Mutating a minibinder against a response regulatory domain

The target was a response regulatory domain-containing protein from Streptosporangiaceae.

Target sequence: MALRCLIVDDNDHFLEVARGLLEREGIAVVGVASTKADALRLAEECRPDVTLIDIGLGEECGFDLARRLARVGYTERSSVILISAYAERDFADMIAASPAVAFLPKPDISGKAIREILGVAGTESVSVGEISPDPGRVVSEDGPRSPL

Starting binder sequence: MRIDRIRYVLIAKRTGGVVRVRVLMRLRGQLRVLKFAVYPEEGRVVPEGSPEDRALFYELYPQFLDVIRVAYLAYRRDEELHIENLPEYLRRQ

All structures and binding outcomes described here were computed, not measured.

The first mutant carried Glu84Ala, in a binder loop. Glu84 formed salt bridges with the target's Lys36 and Arg68, but also lay against its negatively charged Asp64. As far as predicted binding went, the mutation was beneficial, and this mutant became the running best. Ala84 gave up both salt bridges and still touched Asp64. Relieving the repulsion between two neighboring acids was probably worth more than the lost charge pairs.

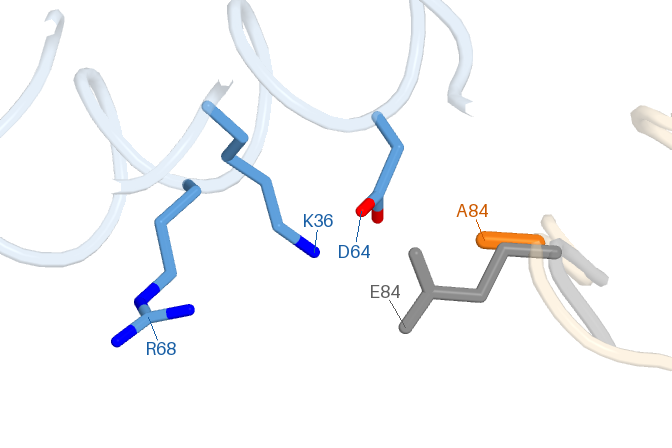
Glu84Ala, with the old side chain in gray, the new one in orange, and the target's Lys36, Asp64 and Arg68 in blue. The close-ups each come from a single predicted structure, whose polar contacts are dashed; only those that persist from model to model count as bonds in the text.

Next came Lys35Asp, on the binder's third strand, where the lysine only grazed the target's Arg89 and Asp90. There was reason to expect much weaker binding, and the mutation was dropped. The mutant could not be placed on the target with confidence, so there were no new contacts to interpret. One plausible cause was the arrival of a negative charge near the target's Asp90 and Asp93.

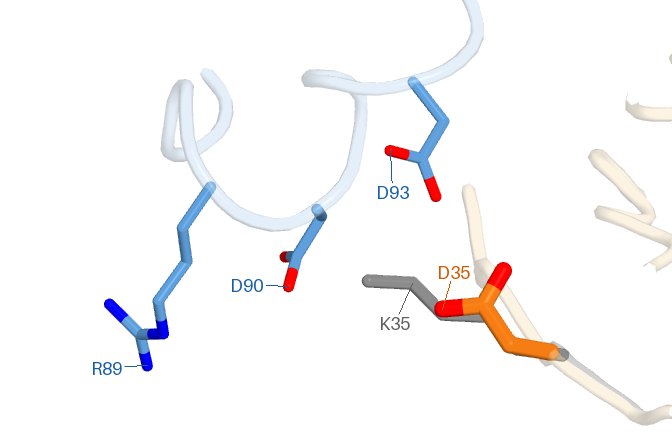
Lys35Asp laid onto the earlier design's pose, beside the target's Arg89, Asp90 and Asp93.

Tyr8Ile and Val23Ser were tried together. Tyr8, on the binder's first strand, rested against the target's Cys61, Phe63, Asp64 and Met94, while Val23, on the second, just brushed Met94. Per the model, the pair probably lowered affinity sharply, and neither was kept. No reliable binding arrangement emerged. Isoleucine may have covered the patch less well than an aromatic ring, or serine may have destabilized its strand.

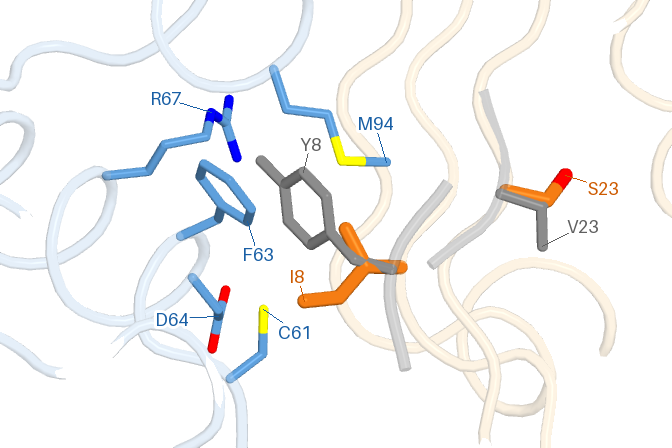
Tyr8Ile and Val23Ser laid onto the earlier design's pose, with the target's Cys61, Phe63, Asp64 and Met94.

The next mutant combined Leu10Tyr, Arg20Pro and Gln30Arg. On the binder's first strand, Leu10 touched the target's Met94 and Ala97. Arg20 had no lasting partner on the target, and Gln30 hydrogen-bonded to the target's Tyr86. With these mutations, predicted binding improved, and all three were carried forward.

Tyr10 kept the leucine's contacts and also reached the target's Asp93, while neither Pro20 nor Arg30 made steady contact. Elsewhere, the binder's Lys35 gained a hydrogen bond to the backbone of target Arg89, and its Leu24 lost touch with Met94. The broader reach of tyrosine offered a likely explanation, though its share could not be separated from the others.

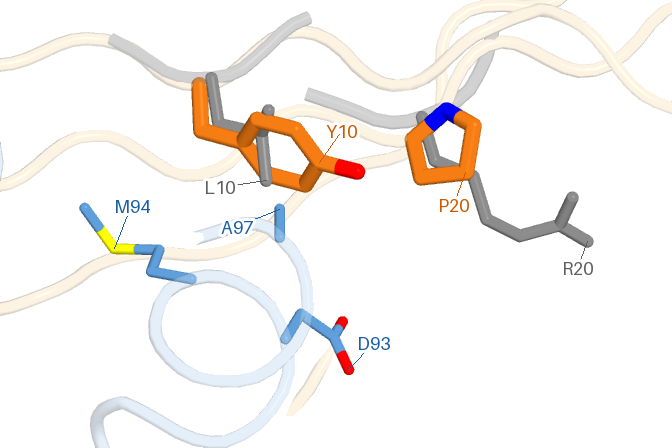
Leu10Tyr and Arg20Pro, with the target's Asp93, Met94 and Ala97.

Tyr8Phe was then paired with Ala84Leu. The binder's Tyr8 lay across the target's Cys61, Phe63, Asp64 and Met94, and Ala84 touched that same Asp64. Here the mutations greatly lowered modelled binding, leaving the running best unchanged. The complex was too uncertain to inspect. Leucine might have been too bulky beside Asp64, or the tyrosine's hydroxyl might have mattered, and this mutant alone could not say which.

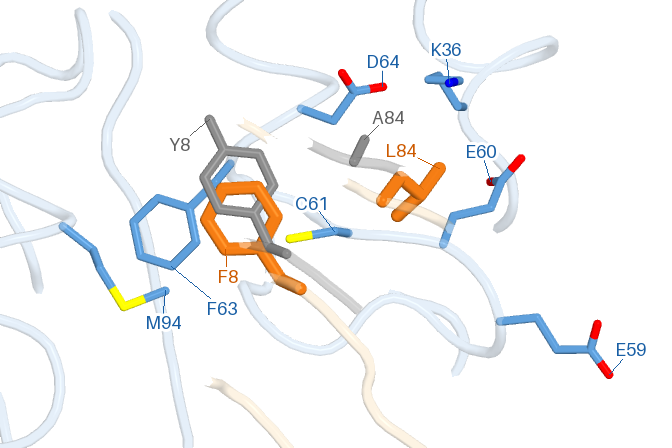
Tyr8Phe and Ala84Leu, with target residues including Cys61, Phe63, Asp64 and Met94.

Another mutant carried Arg7Ile and Glu59Arg. Arg7, on the binder's first strand, leaned on the target's Glu59 and formed a salt bridge with it. The binder's own Glu59, in its first helix, had no regular contact with the target. For binding the target, the pair was predicted to be beneficial, and both mutations joined the running best.

The binder shifted, with Ile7 settling against the target's Cys61 and binder Arg5 against the target's Glu59, while binder His82 parted from target Ala97. A nonpolar side chain may have suited the spot beside Cys61. The new Arg59 made no steady contact, but could have helped through longer-range attraction to this acidic site.

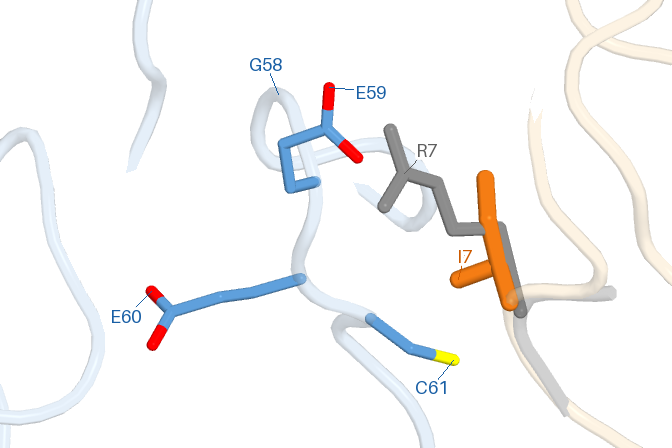
Arg7Ile beside the target's Gly58, Glu59, Glu60 and Cys61.

Ile7Tyr and Arg22Ile followed. Ile7 touched the target's Cys61, while Arg22, on the binder's second strand, lay along the target's Asp93 and Met94 and formed a salt bridge with Asp93. The prediction gave reason to expect far weaker binding, so both were discarded. The binder had no dependable position on the target. Isoleucine could not supply the salt bridge, and tyrosine may have crowded the target's loop, so either could have been responsible.

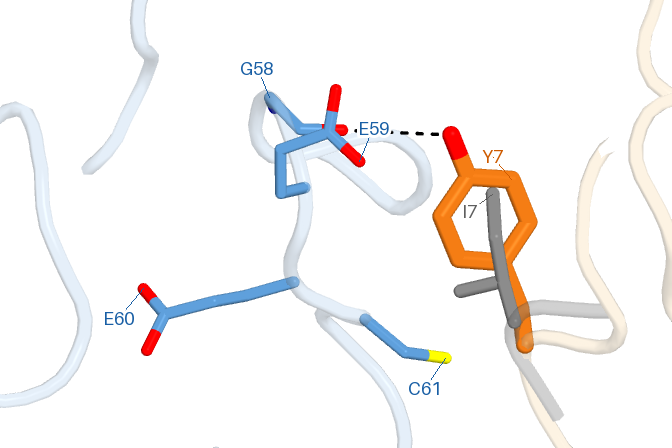
Ile7Tyr with the target's loop from Gly58 to Cys61.

Arg22Trp was tested alone, replacing the same arginine that paired with the target's Asp93 and touched its Met94. According to the model, it probably reduced affinity a great deal, and arginine stayed. Trp22 still contacted both residues and hydrogen-bonded to Asp93, but the binder moved. Its Leu24 gained contacts with target Phe91 and Met94, while its Tyr10 lost Asp93 and its Lys35 lost the bond to the target's Arg89 backbone. A bulky neutral ring seemed a poor substitute for a flexible positive charge.

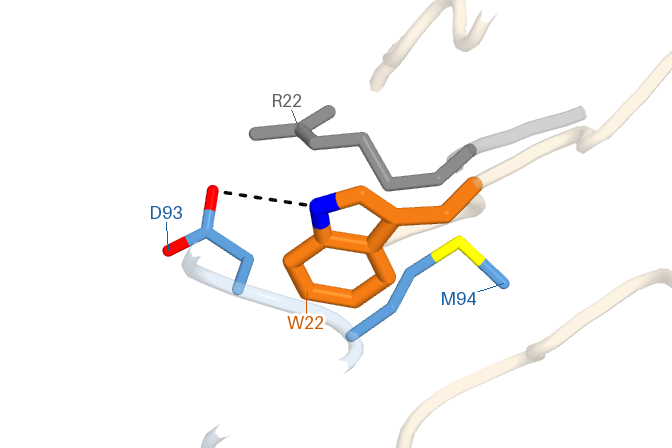
Arg22Trp with the target's Asp93 and Met94.

Leu31Pro and Val33Met both changed the binder's third strand. Leu31 sat against the target's Tyr86, and Val33 against its Phe91 and Met94. With this pair, computed binding weakened severely, and the running best stood. No trustworthy complex was obtained. Proline lacks a backbone amide hydrogen and often disrupts strands, while methionine may have been too long for the space valine filled.

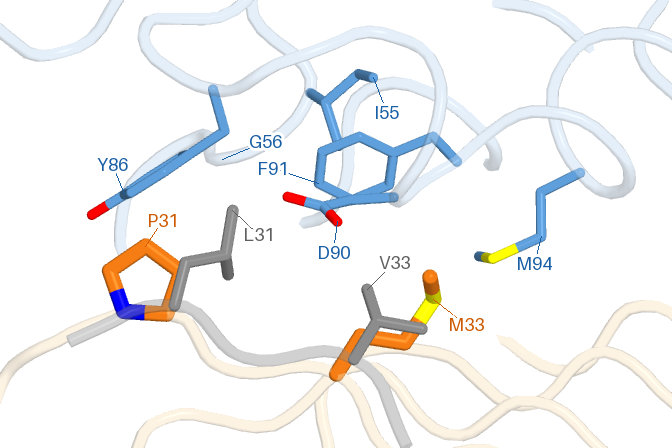
Val33Met and Leu31Pro, with target residues including Tyr86, Phe91 and Met94.

On the same strand came Arg30Tyr and Lys35Gln. Arg30 only skimmed the target's Tyr86, whereas Lys35 hydrogen-bonded to the target's Arg89 backbone and rested on its Asp90. Here the mutations lowered predicted binding by a wide margin, and neither was retained. The binder shifted, Tyr30 made no more of Tyr86 than arginine had, and Gln35 had only faint contact with target Arg89 and Asp93. Losing the lysine's hydrogen bond looked the likelier cause, although it was not isolated.

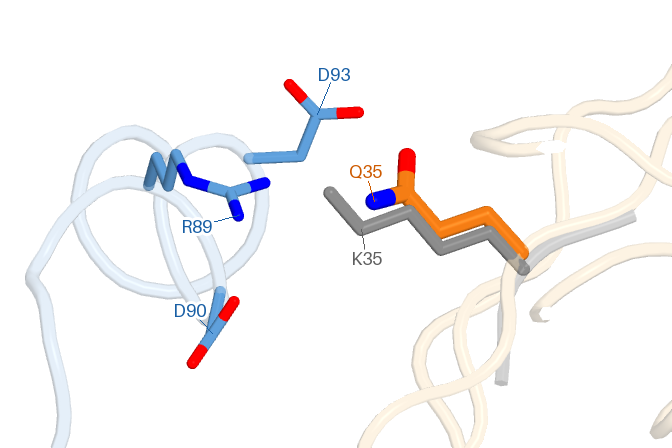
Lys35Gln with the target's Arg89, Asp90 and Asp93.

Lys35Arg was next combined with His82Phe. Lys35 engaged the target's Arg89 and Asp90 as before, and His82, on the binder's fifth strand, touched and hydrogen-bonded to the target's Arg67. In terms of modelled binding, the pair was detrimental and was set aside. Phe82 stayed against Arg67 without a hydrogen bond, and Arg35 hardly reached Asp90, which the binder's Val33 now touched in a shifted complex. The two lost hydrogen bonds may have explained the decline. Keeping a positive charge at position 35 had not preserved the lysine's contact.

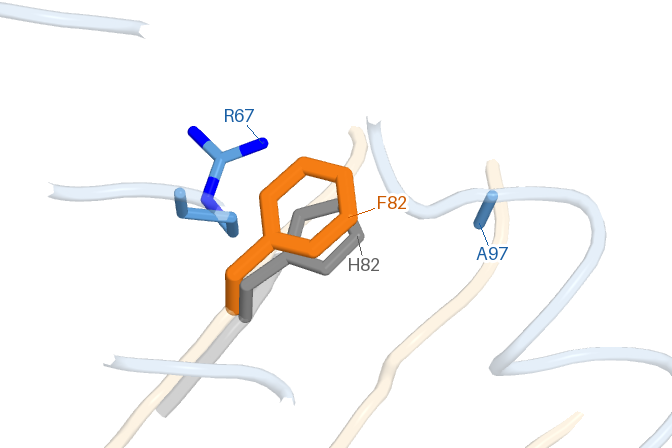
His82Phe with the target's Arg67 and Ala97.

Arg26Ser changed a residue on the binder's second strand that hydrogen-bonded to the backbone of the target's Gly58. There were grounds to expect weaker binding, so Arg26 remained. Ser26 made no consistent contact, and the binder's Arg5 also lost a hydrogen bond to the backbone of target Glu59. Serine was probably too short to reach this loop and help hold it against the binder.

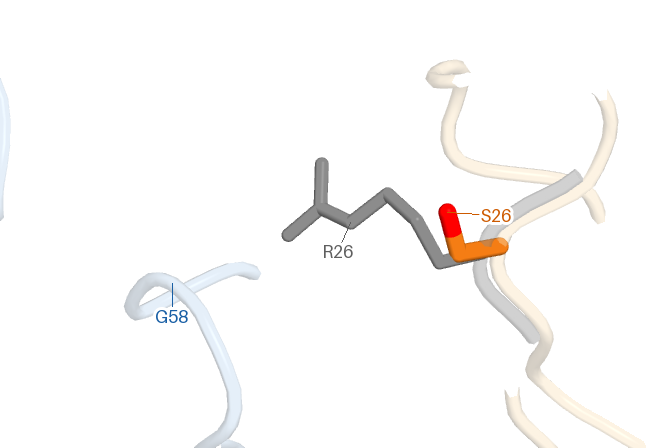
Arg26Ser with the target's Gly58.

Tyr10Ser replaced the binder ring that spanned the target's Asp93, Met94 and Ala97. Per the model, this probably cut affinity steeply, and the tyrosine was retained. Ser10 managed only a glancing contact with Met94, and the binder changed position. This stretch of target helix appeared to need a large side chain to cover it, in keeping with the earlier mutant that introduced Tyr10.

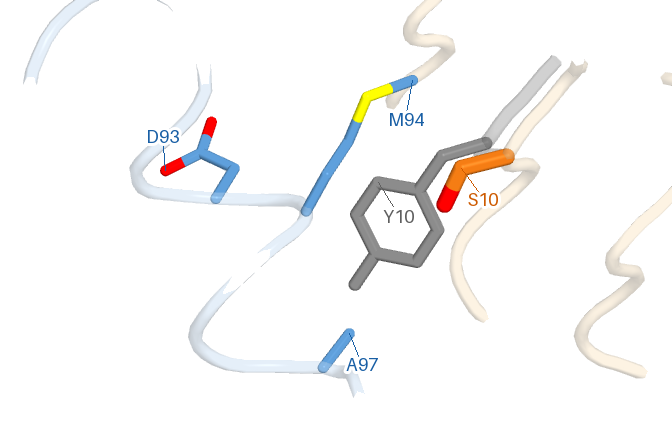
Tyr10Ser with the target's Asp93, Met94 and Ala97.

Ile7Leu altered the binder side chain resting on the target's Cys61. With this mutation, predicted binding improved, giving a new running best. Leu7 lay against the target's Glu59 instead, and the binder shifted so that its Leu24 gained contacts with target Ile55 and Cys61. Leucine is the same size as isoleucine but branches farther from the backbone, which may have let the neighboring strand settle closer to the target.

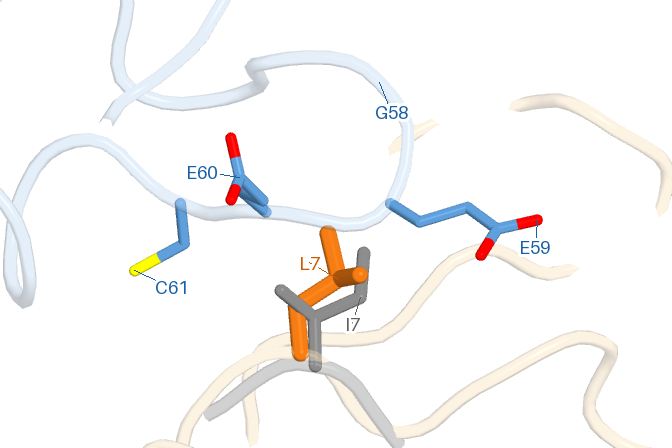
Ile7Leu with the target's Gly58, Glu59, Glu60 and Cys61.

Met1Pro changed the binder's first residue, which had no sustained contact with the target. Here the mutation kept computed binding about steady, and it was not adopted. Pro1 found no partner either, presumably because this end of the chain lay outside the interface.

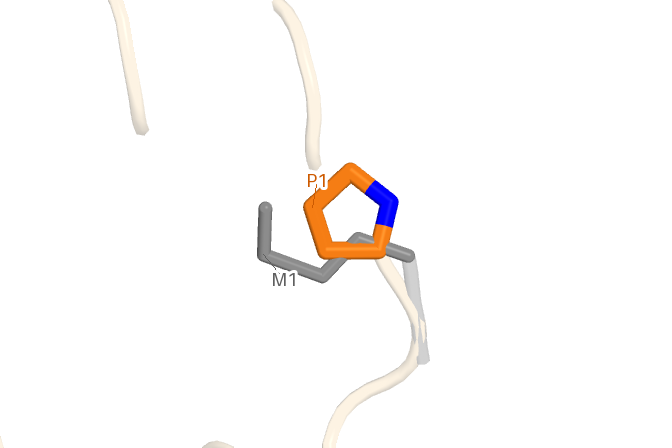
Met1Pro, with no target residue near enough to be drawn.

Tyr8Phe returned, this time with Arg22Ala. The binder's Tyr8 touched the target's Cys61, Phe63 and Asp64, and its Arg22 contacted target Met94 and formed the salt bridge with Asp93. As far as predicted binding went, the pair was detrimental, and the running best was unchanged.

Phe8 kept the tyrosine's contacts and added Met94, while Ala22 touched only Met94. The binder's Lys35 took up a salt bridge with Asp93 but gave up its bond to the target's Arg89 backbone, and Met94 traded contact with binder Val33 for Leu24. Removing Arg22 seemed the likelier cost. Because Phe8 sat comfortably here, suspicion for the earlier Tyr8Phe mutant fell more on Ala84Leu, although the two backgrounds differed.

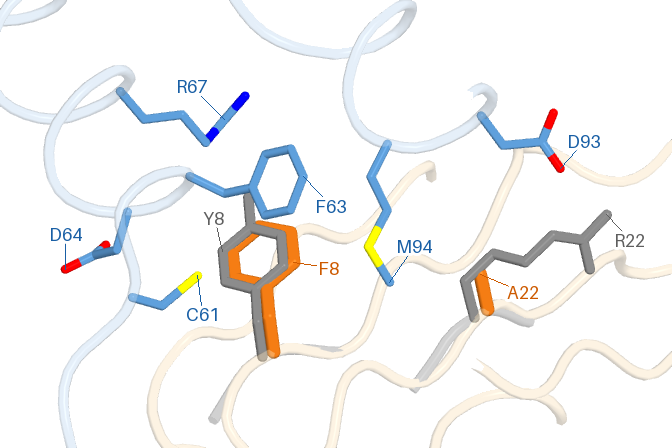
Tyr8Phe and Arg22Ala, with target residues including Cys61, Phe63, Asp93 and Met94.

Glu80Ala removed a charge from a binder loop that only just reached the target's Ala97. There was reason to expect binding to be neither much stronger nor much weaker, and Glu80 stayed. Ala80 had no steady contact. Unlike the binder's original Glu84, this glutamate had not been pressed against a target acid, so there was probably little repulsion to relieve.

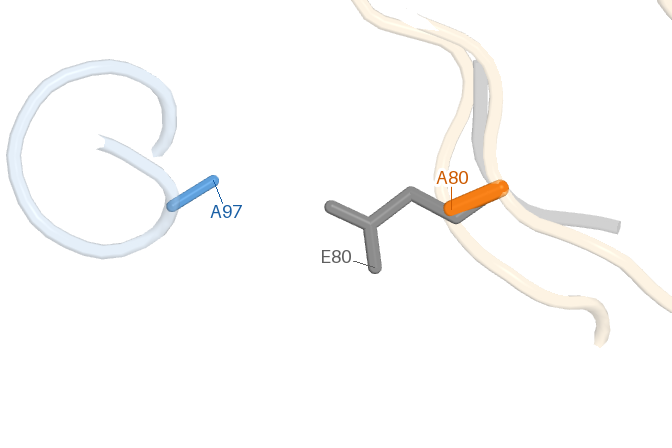
Glu80Ala with the target's Ala97.

Leu31Gly removed a side chain from the binder's third strand. Leu31 nestled against the target's Gly56, Tyr86 and Phe91, and its backbone hydrogen-bonded to Tyr86. By the model's account, the mutation probably lowered affinity greatly, and it was not kept. Gly31 scarcely met Tyr86, binder Arg5 stopped resting on target Glu59, and binder Leu24 lost target Ile55 and Cys61. The spread of these losses suggested that the leucine anchored more than its immediate surroundings.

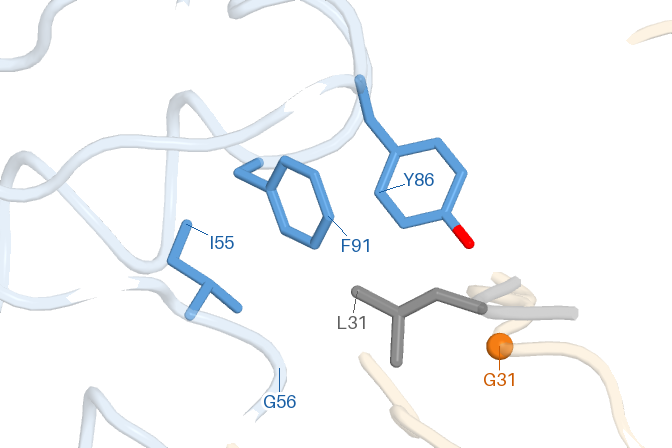
Leu31Gly with the target's Ile55, Gly56, Tyr86 and Phe91.

The best design overall was the mutant that introduced Leu7. Relative to the start it carried Arg7Leu, Leu10Tyr, Arg20Pro, Gln30Arg, Glu59Arg and Glu84Ala. It was predicted to bind far better than the starting binder, and its interface was modelled with confidence.

Final binder sequence: MRIDRILYVYIAKRTGGVVPVRVLMRLRGRLRVLKFAVYPEEGRVVPEGSPEDRALFYRLYPQFLDVIRVAYLAYRRDEELHIANLPEYLRRQ

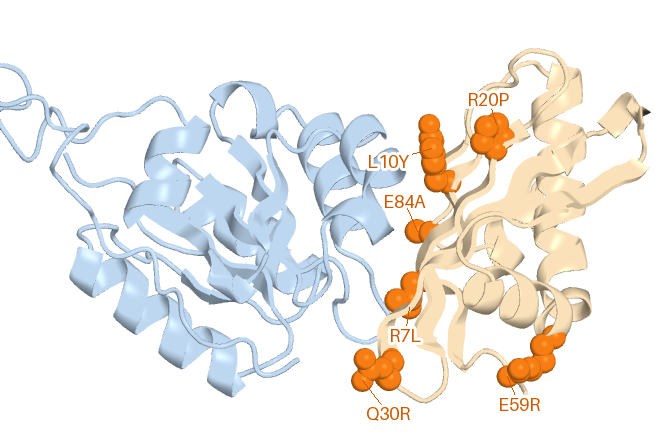
The whole final complex, with the target in pale blue, the binder in pale orange and the side chains that differ from the start as orange spheres.

The predictions favored a binder whose strands covered the target's nonpolar patch around Phe63, Phe91 and Met94. That meant aromatic rings at binder positions 8 and 10 and aliphatic side chains at Leu24, Leu31 and Val33, with leucine preferred to isoleucine at position 7. Around this center, they favored long, positively charged binder residues with specific target partners: Arg22 with Asp93, Arg26 with the Gly58 backbone, Arg5 with the Glu59 backbone and Lys35 with the Arg89 backbone. The binder's His82 beside target Arg67, and its small, neutral Ala84 beside target Asp64, completed the interface.

The predictions argued against acids at binder positions 35 and 84, against shrinking Tyr10, Arg26 or Leu31, and against tryptophan at position 22. Every mutant that replaced Arg22 or Lys35 fared worse, though most carried a second mutation. Proline at position 31 and a bulky residue at position 84 also looked best avoided, on the less certain evidence of paired mutations.